The binder covers a patch of a PIN domain protein where hydrophobic strand and loop residues lie among lysines, beside the C-terminal helix. It is a nanobody, whose three CDR loops and framework all reach this surface. Every structure and outcome here is computed, not measured.

Target: MWLLDTNVLIECNKLETRPFKKSLTFTTILSLIEFPIASKYDEISVIYPSTIHYEQSFKNAVLLREKGNPLPTIDILIGTITVEKNLILVSNDIHFKSLQKIEPRLKIINSNVYIKNIQEL

Starting nanobody: QVQLQESGGGLVQAGGSLRLSCAASGYTVSSQPNGWYRQAPGKEREFVAAIGTGGSTTYADSVKGRFTISRDNAKNTVYLQMNSLKPEDTAVYYCAATIVEGEEADVYWGQGTQVTVSS

A model of the two together, with the target as the first chain:
């Protein structure tokens, strides 16, 4: 089960193969706000942040700042949701490695690995 | 080496129950996503159920409320409890694992187990 960030949604939207699978492909409402075109894909399940996601994102932001690696609010929230939902983050953004250091449960793959795996499923 | 072996298939009457098992080796089932897929004759393979590393589950609409995916970490085994079986559930059922290591991931499949639901 995979959670796609905004840039991965944009990349996949360019493909004719529609590399999304119902019940397996997720994104956040935050990514749809940034790229509303992706709302046309009913295969993609949309996650809305809850109070727990905001609370844990604040804790993660404190830890990142203590380590000298602050991240944008949206990236911290996406990574936090990924861990809480037990998903695999699909992102080409290397800055998520800073979040992995404080949250080792965060699993990240890039878009080409996702596209290969989702087509095999 | 990652290996997956399904068992527990067979012939069952409509309304009956079966429990499928997927014995895993070469990885720890609690550390990776696992799922069940099925393929009926003349149809494409379809998603049935998945369980994530933290135990979150998702199901195809056609099986929600009837099927339950679970795992036993001590036995390194993933289960599919199938209740209220229908003739349209007749298929070969496959266990799959997505093994994520670092930035890489690969999908591994079992050989499948036949489930036949008679009316």
């Amino acid at each position: 089960m995979w959670l796609l960030d905004t840039n991965v949604l944009i990349e996949c939207n360019k493909l004719e193969t529609r590399p999304f699978k119902k019940s397996l492909t997720f994104t956040t409402i935050l990514s749809l706000i940034e790229f509303p075109i992706a709302s046309k894909y009913d295969e993609i399940s949309v996650i809305y942040p809850s109070t727990i996601h905001y609370e844990q994102s604040f804790k993660n932001a404190v830890l990142l700042r203590e380590k000298g690696n602050p991240l944008p609010t949206i990236d911290i929230l996406i990574g936090t949701i990924t861990v809480e939902k037990n998903l695999i983050l699909v992102s080409n953004d290397i800055h998520f490695k800073s979040l992995q250091k404080i949250e080792p449960r965060l699993k990240i793959i890039n878009s080409n690995v996702y596209i290969k795996n989702i087509q095999e499923l | 080496q990652v290996q997956l072996q399904e068992s527990g298939g067979g012939l069952v009457q409509a309304g009956g129950s079966l429990r499928l098992s997927c014995a895993a080796s070469g990885y720890t089932v609690s550390s990776q996503p696992n799922g069940w897929y099925r393929q009926a004759p003349g149809k494409e393979r379809e998603f049935v159920a998945a369980i994530g590393t933290g135990g979150s589950t998702t199901y195809a609409d056609s099986v929600k409320g009837r099927f339950t995916i679970s795992r036993d970490n001590a036995k390194n085994t993933v289960y599919l409890q199938m209740n209220s079986l229908k003739p349209e559930d007749t298929a070969v059922y496959y266990c799959a694992a997505t093994i994520v290591e670092g930035e890489e991931a690969d999908v591994y499949w079992g050989q499948g187990t036949q489930v036949t639901v008679s009316s």

Each variant is compared with the template, the best design so far, and its mutations carry forward only if it replaces that template.

## Variant 1

Does E103M+A105N, in CDR3, damage binding? Prediction: it does, severely.

In the template, Glu103 forms a salt bridge with target Lys97, and the backbone of Ala105 hydrogen-bonds to target Asn117. Methionine cannot pair charges, but the variant has no reliable pose to show which mutation matters.

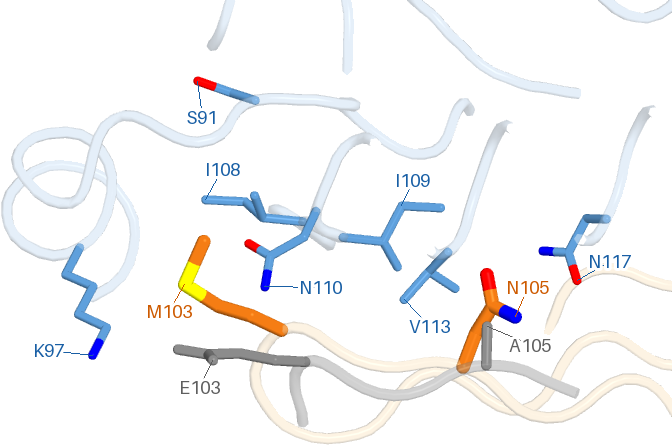
E103M+A105N near target Lys97 and Asn117, with old side chains gray, new ones orange and target residues blue. Here and below, any dashes link polar atoms that lie close in one sampled model; the discussion ignores those that don't recur across predictions.

## Variant 2

Would the nanobody bind better or worse after P33V+A96L+V100M? Prediction: much worse.

CDR1's Pro33 and CDR3's Val100 rest against target Ile88, with Val100 also meeting target Lys107. Binder Ala96 grazes target Leu121. Added bulk may spoil the fit, though no convincing complex emerges.

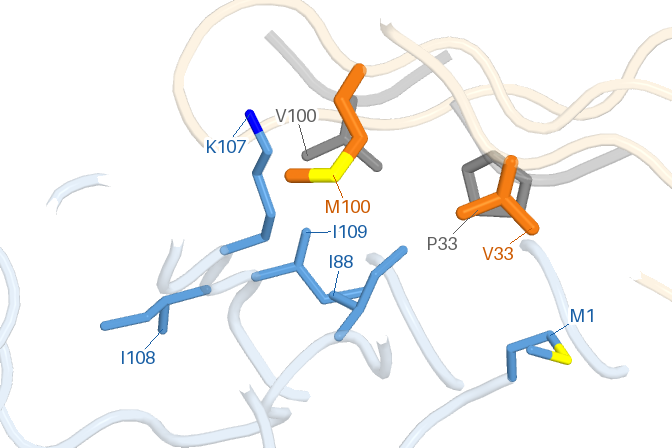
P33V+V100M near target Ile88 and Lys107.

## Variant 3

Is binding lost with V100Y+V107S? Prediction: yes, it declines sharply.

Both CDR3 valines provide packing, Val107 against target Asn117, Glu120 and Leu121. Serine offers less nonpolar surface and tyrosine may crowd its site, but the variant's placement is uncertain.

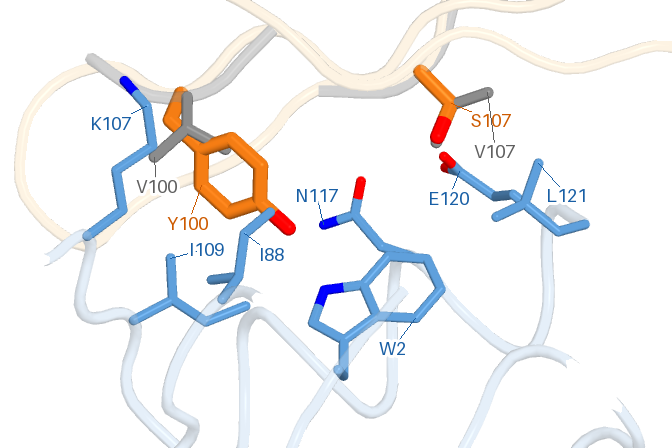
V100Y+V107S, overlaid on the template's pose, near target Ile88 and Leu121.

## Variant 4

Does T58I, in CDR2, help or hurt binding? Prediction: it hurts.

Isoleucine keeps the contacts with target Met1 and Ser23 and adds Phe26, but lacks the hydroxyl that bonds to the Ser23 backbone. That hydrogen bond seems worth more than the extra packing.

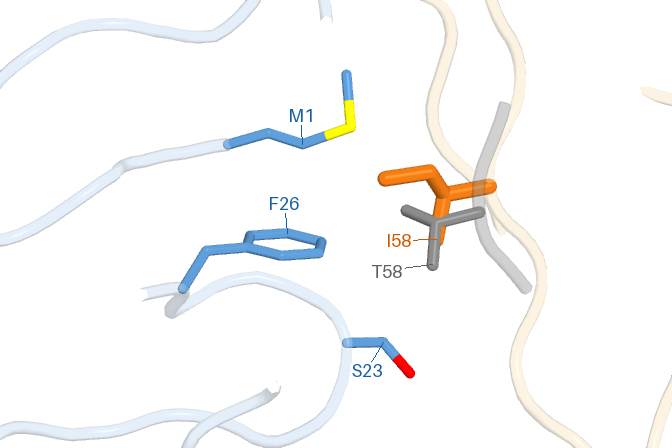
T58I beside target Met1, Ser23 and Phe26.

## Variant 5

G54N+T58Q+E103V and the template bind about equally: true or false? Prediction: false; the variant binds far worse.

All three original residues make polar links to the target: Gly54 to Asn86, Thr58 to Ser23 and Glu103 to Lys97. Without a dependable pose, the blame cannot be divided.

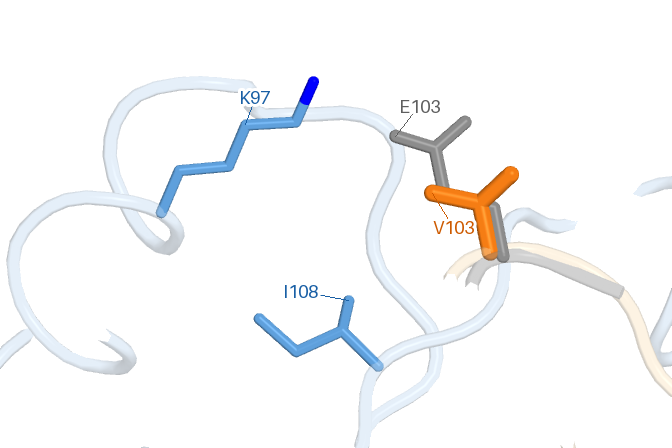
E103V, overlaid on the template's pose, near target Lys97 and Ile108.

## Variant 6

Does G102L damage binding? Prediction: it does; binding suffers greatly.

CDR3's Gly102 only brushes target Ile108, so contacts do not explain why the variant finds no settled pose. The loop may need a backbone shape that glycine adopts more easily.

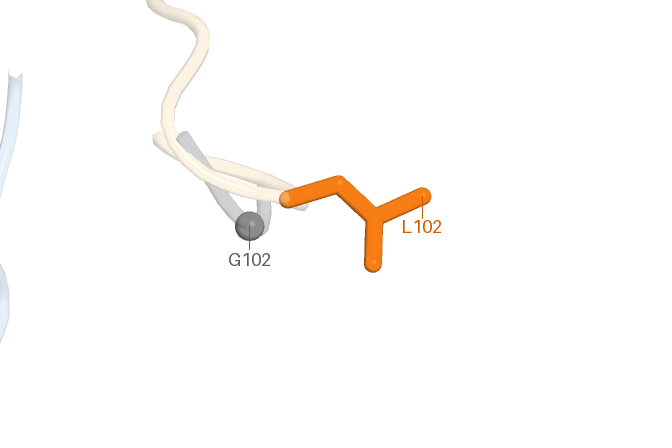
G102L on the binder.

## Variant 7

Would binding be better or worse after V100I+D106E? Prediction: far worse.

Binder Val100 fits against target Ile88 and Lys107, while binder Asp106 pairs with target Lys116. Each mutation adds just one carbon, yet the complex becomes uncertain, suggesting tight geometry at one or both sites.

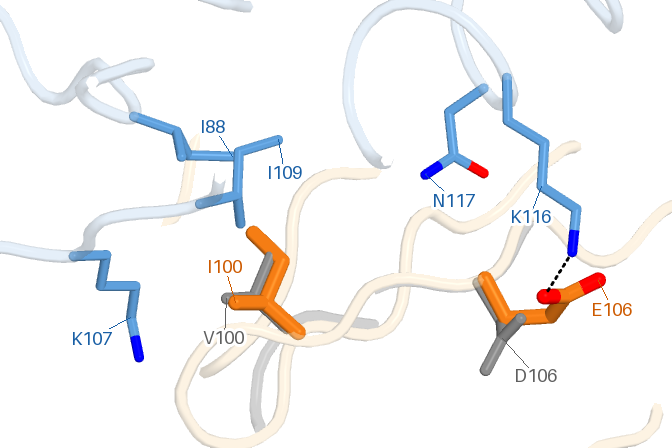
V100I+D106E near target Ile88, Lys107 and Lys116.

## Variant 8

Is binding lost with P33Y? Prediction: no, there is a large gain.

Where proline meets only target Ile88, this CDR1 tyrosine also reaches Met1, Asn86, Leu87 and Lys107, and hydrogen-bonds to the backbones of Asn86 and Leu87. A ring tipped with a hydroxyl plausibly suits a nonpolar patch edged by exposed backbone. Although binder Thr58 loses touch with target Met1, this variant becomes the template.

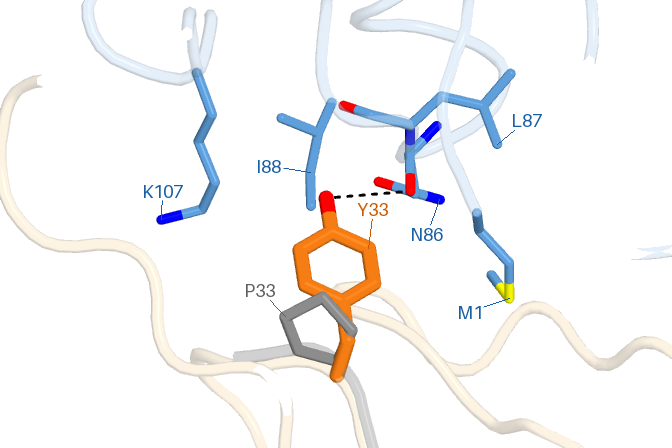
P33Y among target Met1, Asn86, Leu87, Ile88 and Lys107.

## Variant 9

Does E103D+A105E help or hurt? Prediction: it hurts considerably.

The shorter Asp103 loses the salt bridge to target Lys97. Glu105 gains contacts with target Trp2 and Ile109, but its backbone bond to target Lys116 disappears, as does binder Asp106's bridge to that lysine. The new contacts apparently cannot compensate.

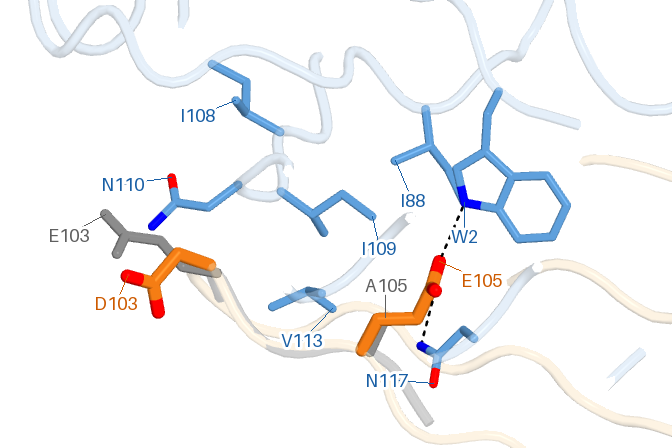
E103D+A105E near target Trp2, Ile109 and Asn117.

## Variant 10

Y33S+E103Y+A105G leaves binding about the same: true or false? Prediction: false; it is much weaker.

Ser33 gives up tyrosine's network and scarcely reaches target Ile88. Tyr103 trades a salt bridge for packing against target Lys97 and Ile108, while Gly105 loses the backbone bonds to target Lys116 and Asn117. Given variant 8, removing Tyr33 probably contributes.

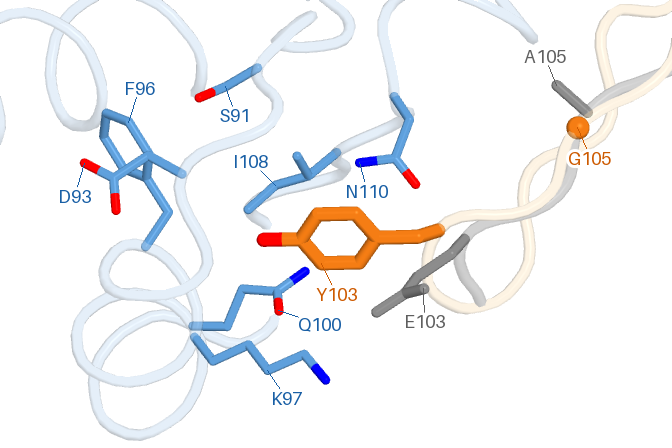
E103Y+A105G with target Phe96, Lys97 and Ile108.

## Variant 11

Does S56G+E104L damage binding? Prediction: it does.

Both positions are peripheral before and after, CDR2's 56 near target Asn86 and CDR3's 104 near target Val113, so their contacts explain little. Binder Val107 loses a backbone bond to target Asn117, perhaps because CDR3 shifts.

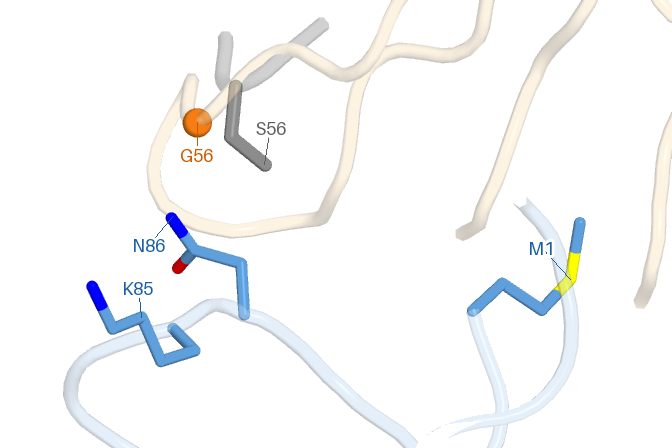
S56G near target Lys85 and Asn86.

## Variant 12

Would the nanobody bind better or worse after A105T+V107E? Prediction: worse, by a wide margin.

Both template residues bond through their backbones to target Asn117, and Val107 also lies against target Leu121. A charge beside that leucine and the acidic Glu120 could be costly, but the variant cannot be placed reliably.

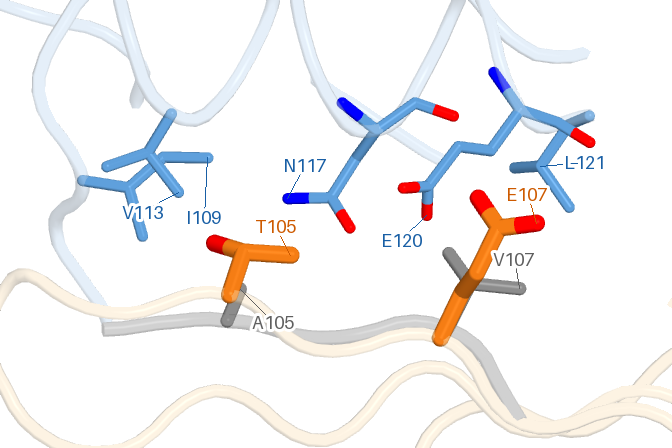
A105T+V107E, overlaid on the template's pose, near target Asn117, Glu120 and Leu121.

## Variant 13

Is binding lost with S56G+A105L? Prediction: yes, it falls steeply.

Gly56 stays peripheral. Leu105 reaches target Trp2, Ile109 and Asn117 but loses alanine's backbone bonds. Binder Asp106 also loses its bridge to target Lys116, and binder Val107 its hold on target Asn117. Bulk at 105 may pry this stretch from the helix.

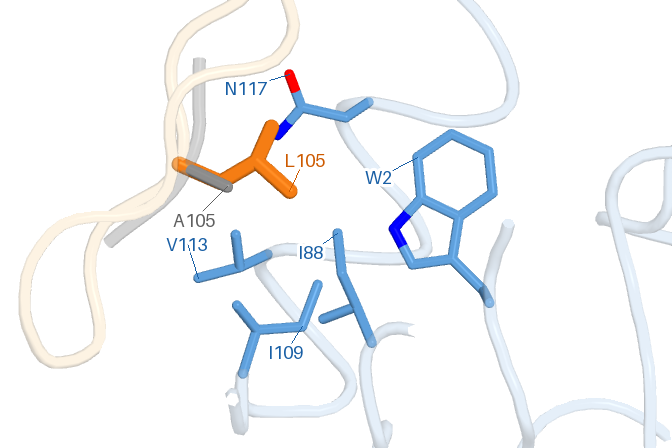
A105L near target Trp2, Ile109 and Asn117.

## Variant 14

Does G52S+V107I help or hurt? Prediction: it helps.

In CDR2, Ser52 meets target Met1 and Asn86, where glycine makes no lasting contact. Ile107 loses a backbone bond but adds target Glu120 to its packing. Binder Ser56 and Thr58 gain hydrogen bonds, while Tyr33 lets go of target Asn86. Fuller packing at either mutated site may explain the gain, and both mutations join the template.

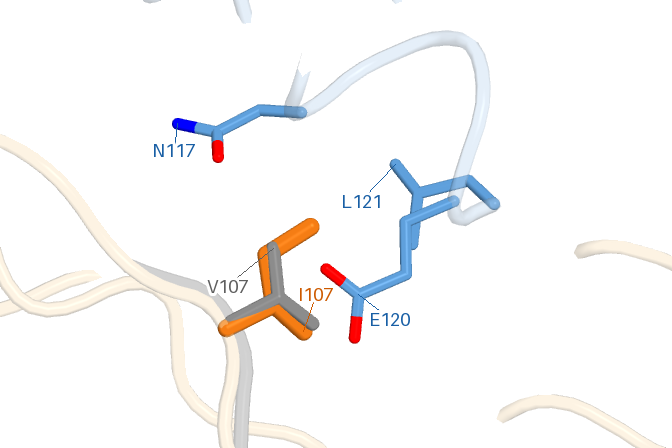
V107I beside target Asn117, Glu120 and Leu121.

## Variant 15

S31D+S52F+E103D and the template bind about equally: true or false? Prediction: false; the variant binds better.

Phe52 settles against the target's hydrophobic Met1, Phe26 and Leu87. Binder Tyr33 regains target Asn86 as Ser56 loses its bond there, and binder Thr98 replaces Thr58 against target Met1. CDR1's position 31 still only skims target Lys107, and Asp103 forfeits the salt bridge. Phenylalanine is thus the likeliest contributor, though it is not tested alone. All three mutations carry forward.

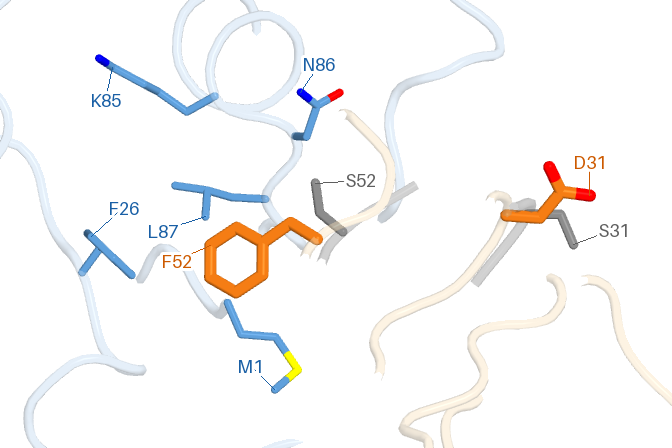
S31D+S52F with target Met1, Phe26 and Leu87.

## Variant 16

Does F52G+D103E damage binding? Prediction: it does; binding suffers.

Glu103 restores the bridge to target Lys97, but Gly52 abandons the hydrophobic cluster. Even with binder Tyr33 picking up target Leu87, the ring's packing appears to outweigh the charge pair.

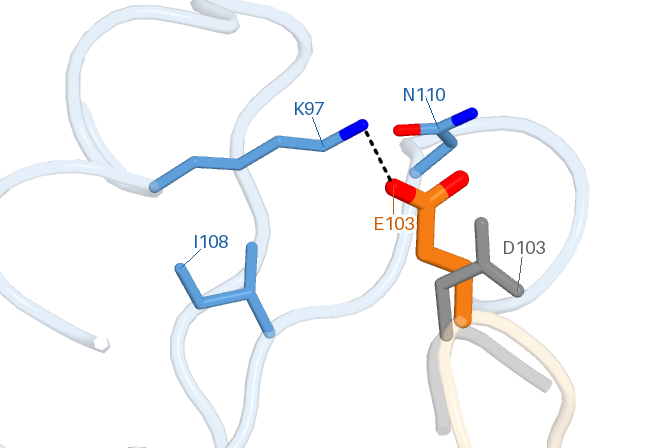
D103E near target Lys97 and Ile108.

## What the target wants

The best design is variant 15, which carries S31D+P33Y+G52F+E103D+V107I and is predicted to bind far better than the start.

Final nanobody: QVQLQESGGGLVQAGGSLRLSCAASGYTVSDQYNGWYRQAPGKEREFVAAIFTGGSTTYADSVKGRFTISRDNAKNTVYLQMNSLKPEDTAVYYCAATIVEGDEADIYWGQGTQVTVSS

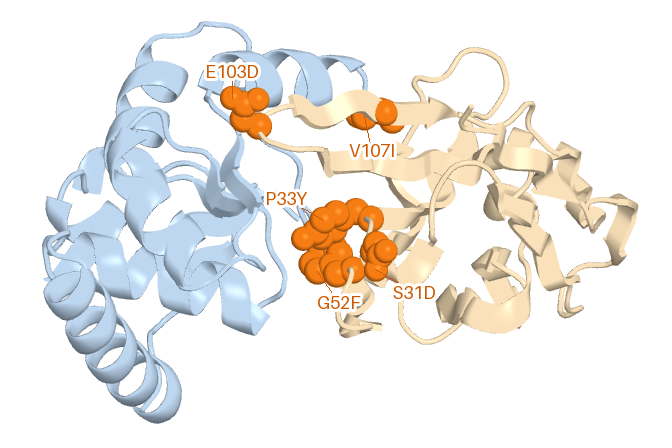
The whole final complex, target pale blue and binder pale orange, with side chains that differ from the start as orange spheres.

The predictions favor aromatic side chains around target Met1, Leu87 and Ile88: most clearly tyrosine at binder position 33, which both packs and bonds to backbone, and probably phenylalanine at 52. At 58, they prefer threonine's hydroxyl to isoleucine's extra packing.

In CDR3, they favor glycine at 102 and, on the evidence of combined mutations, Val100, a small Ala105, Asp106 and a branched hydrophobe such as Ile107. The salt bridge from 103 appears expendable. The framework contributes too, although it is never varied: Tyr37 and Trp109 cover target Leu121, Phe47 meets target Ser23 and Leu24, Arg45 bonds to target Glu120, and Asp61 pairs with target Lys22.

The predictions discourage extra bulk at binder positions 100, 102 and 105, polar or charged side chains at 107, and new contacts at 105 that cost CDR3 its hold on the target's helix.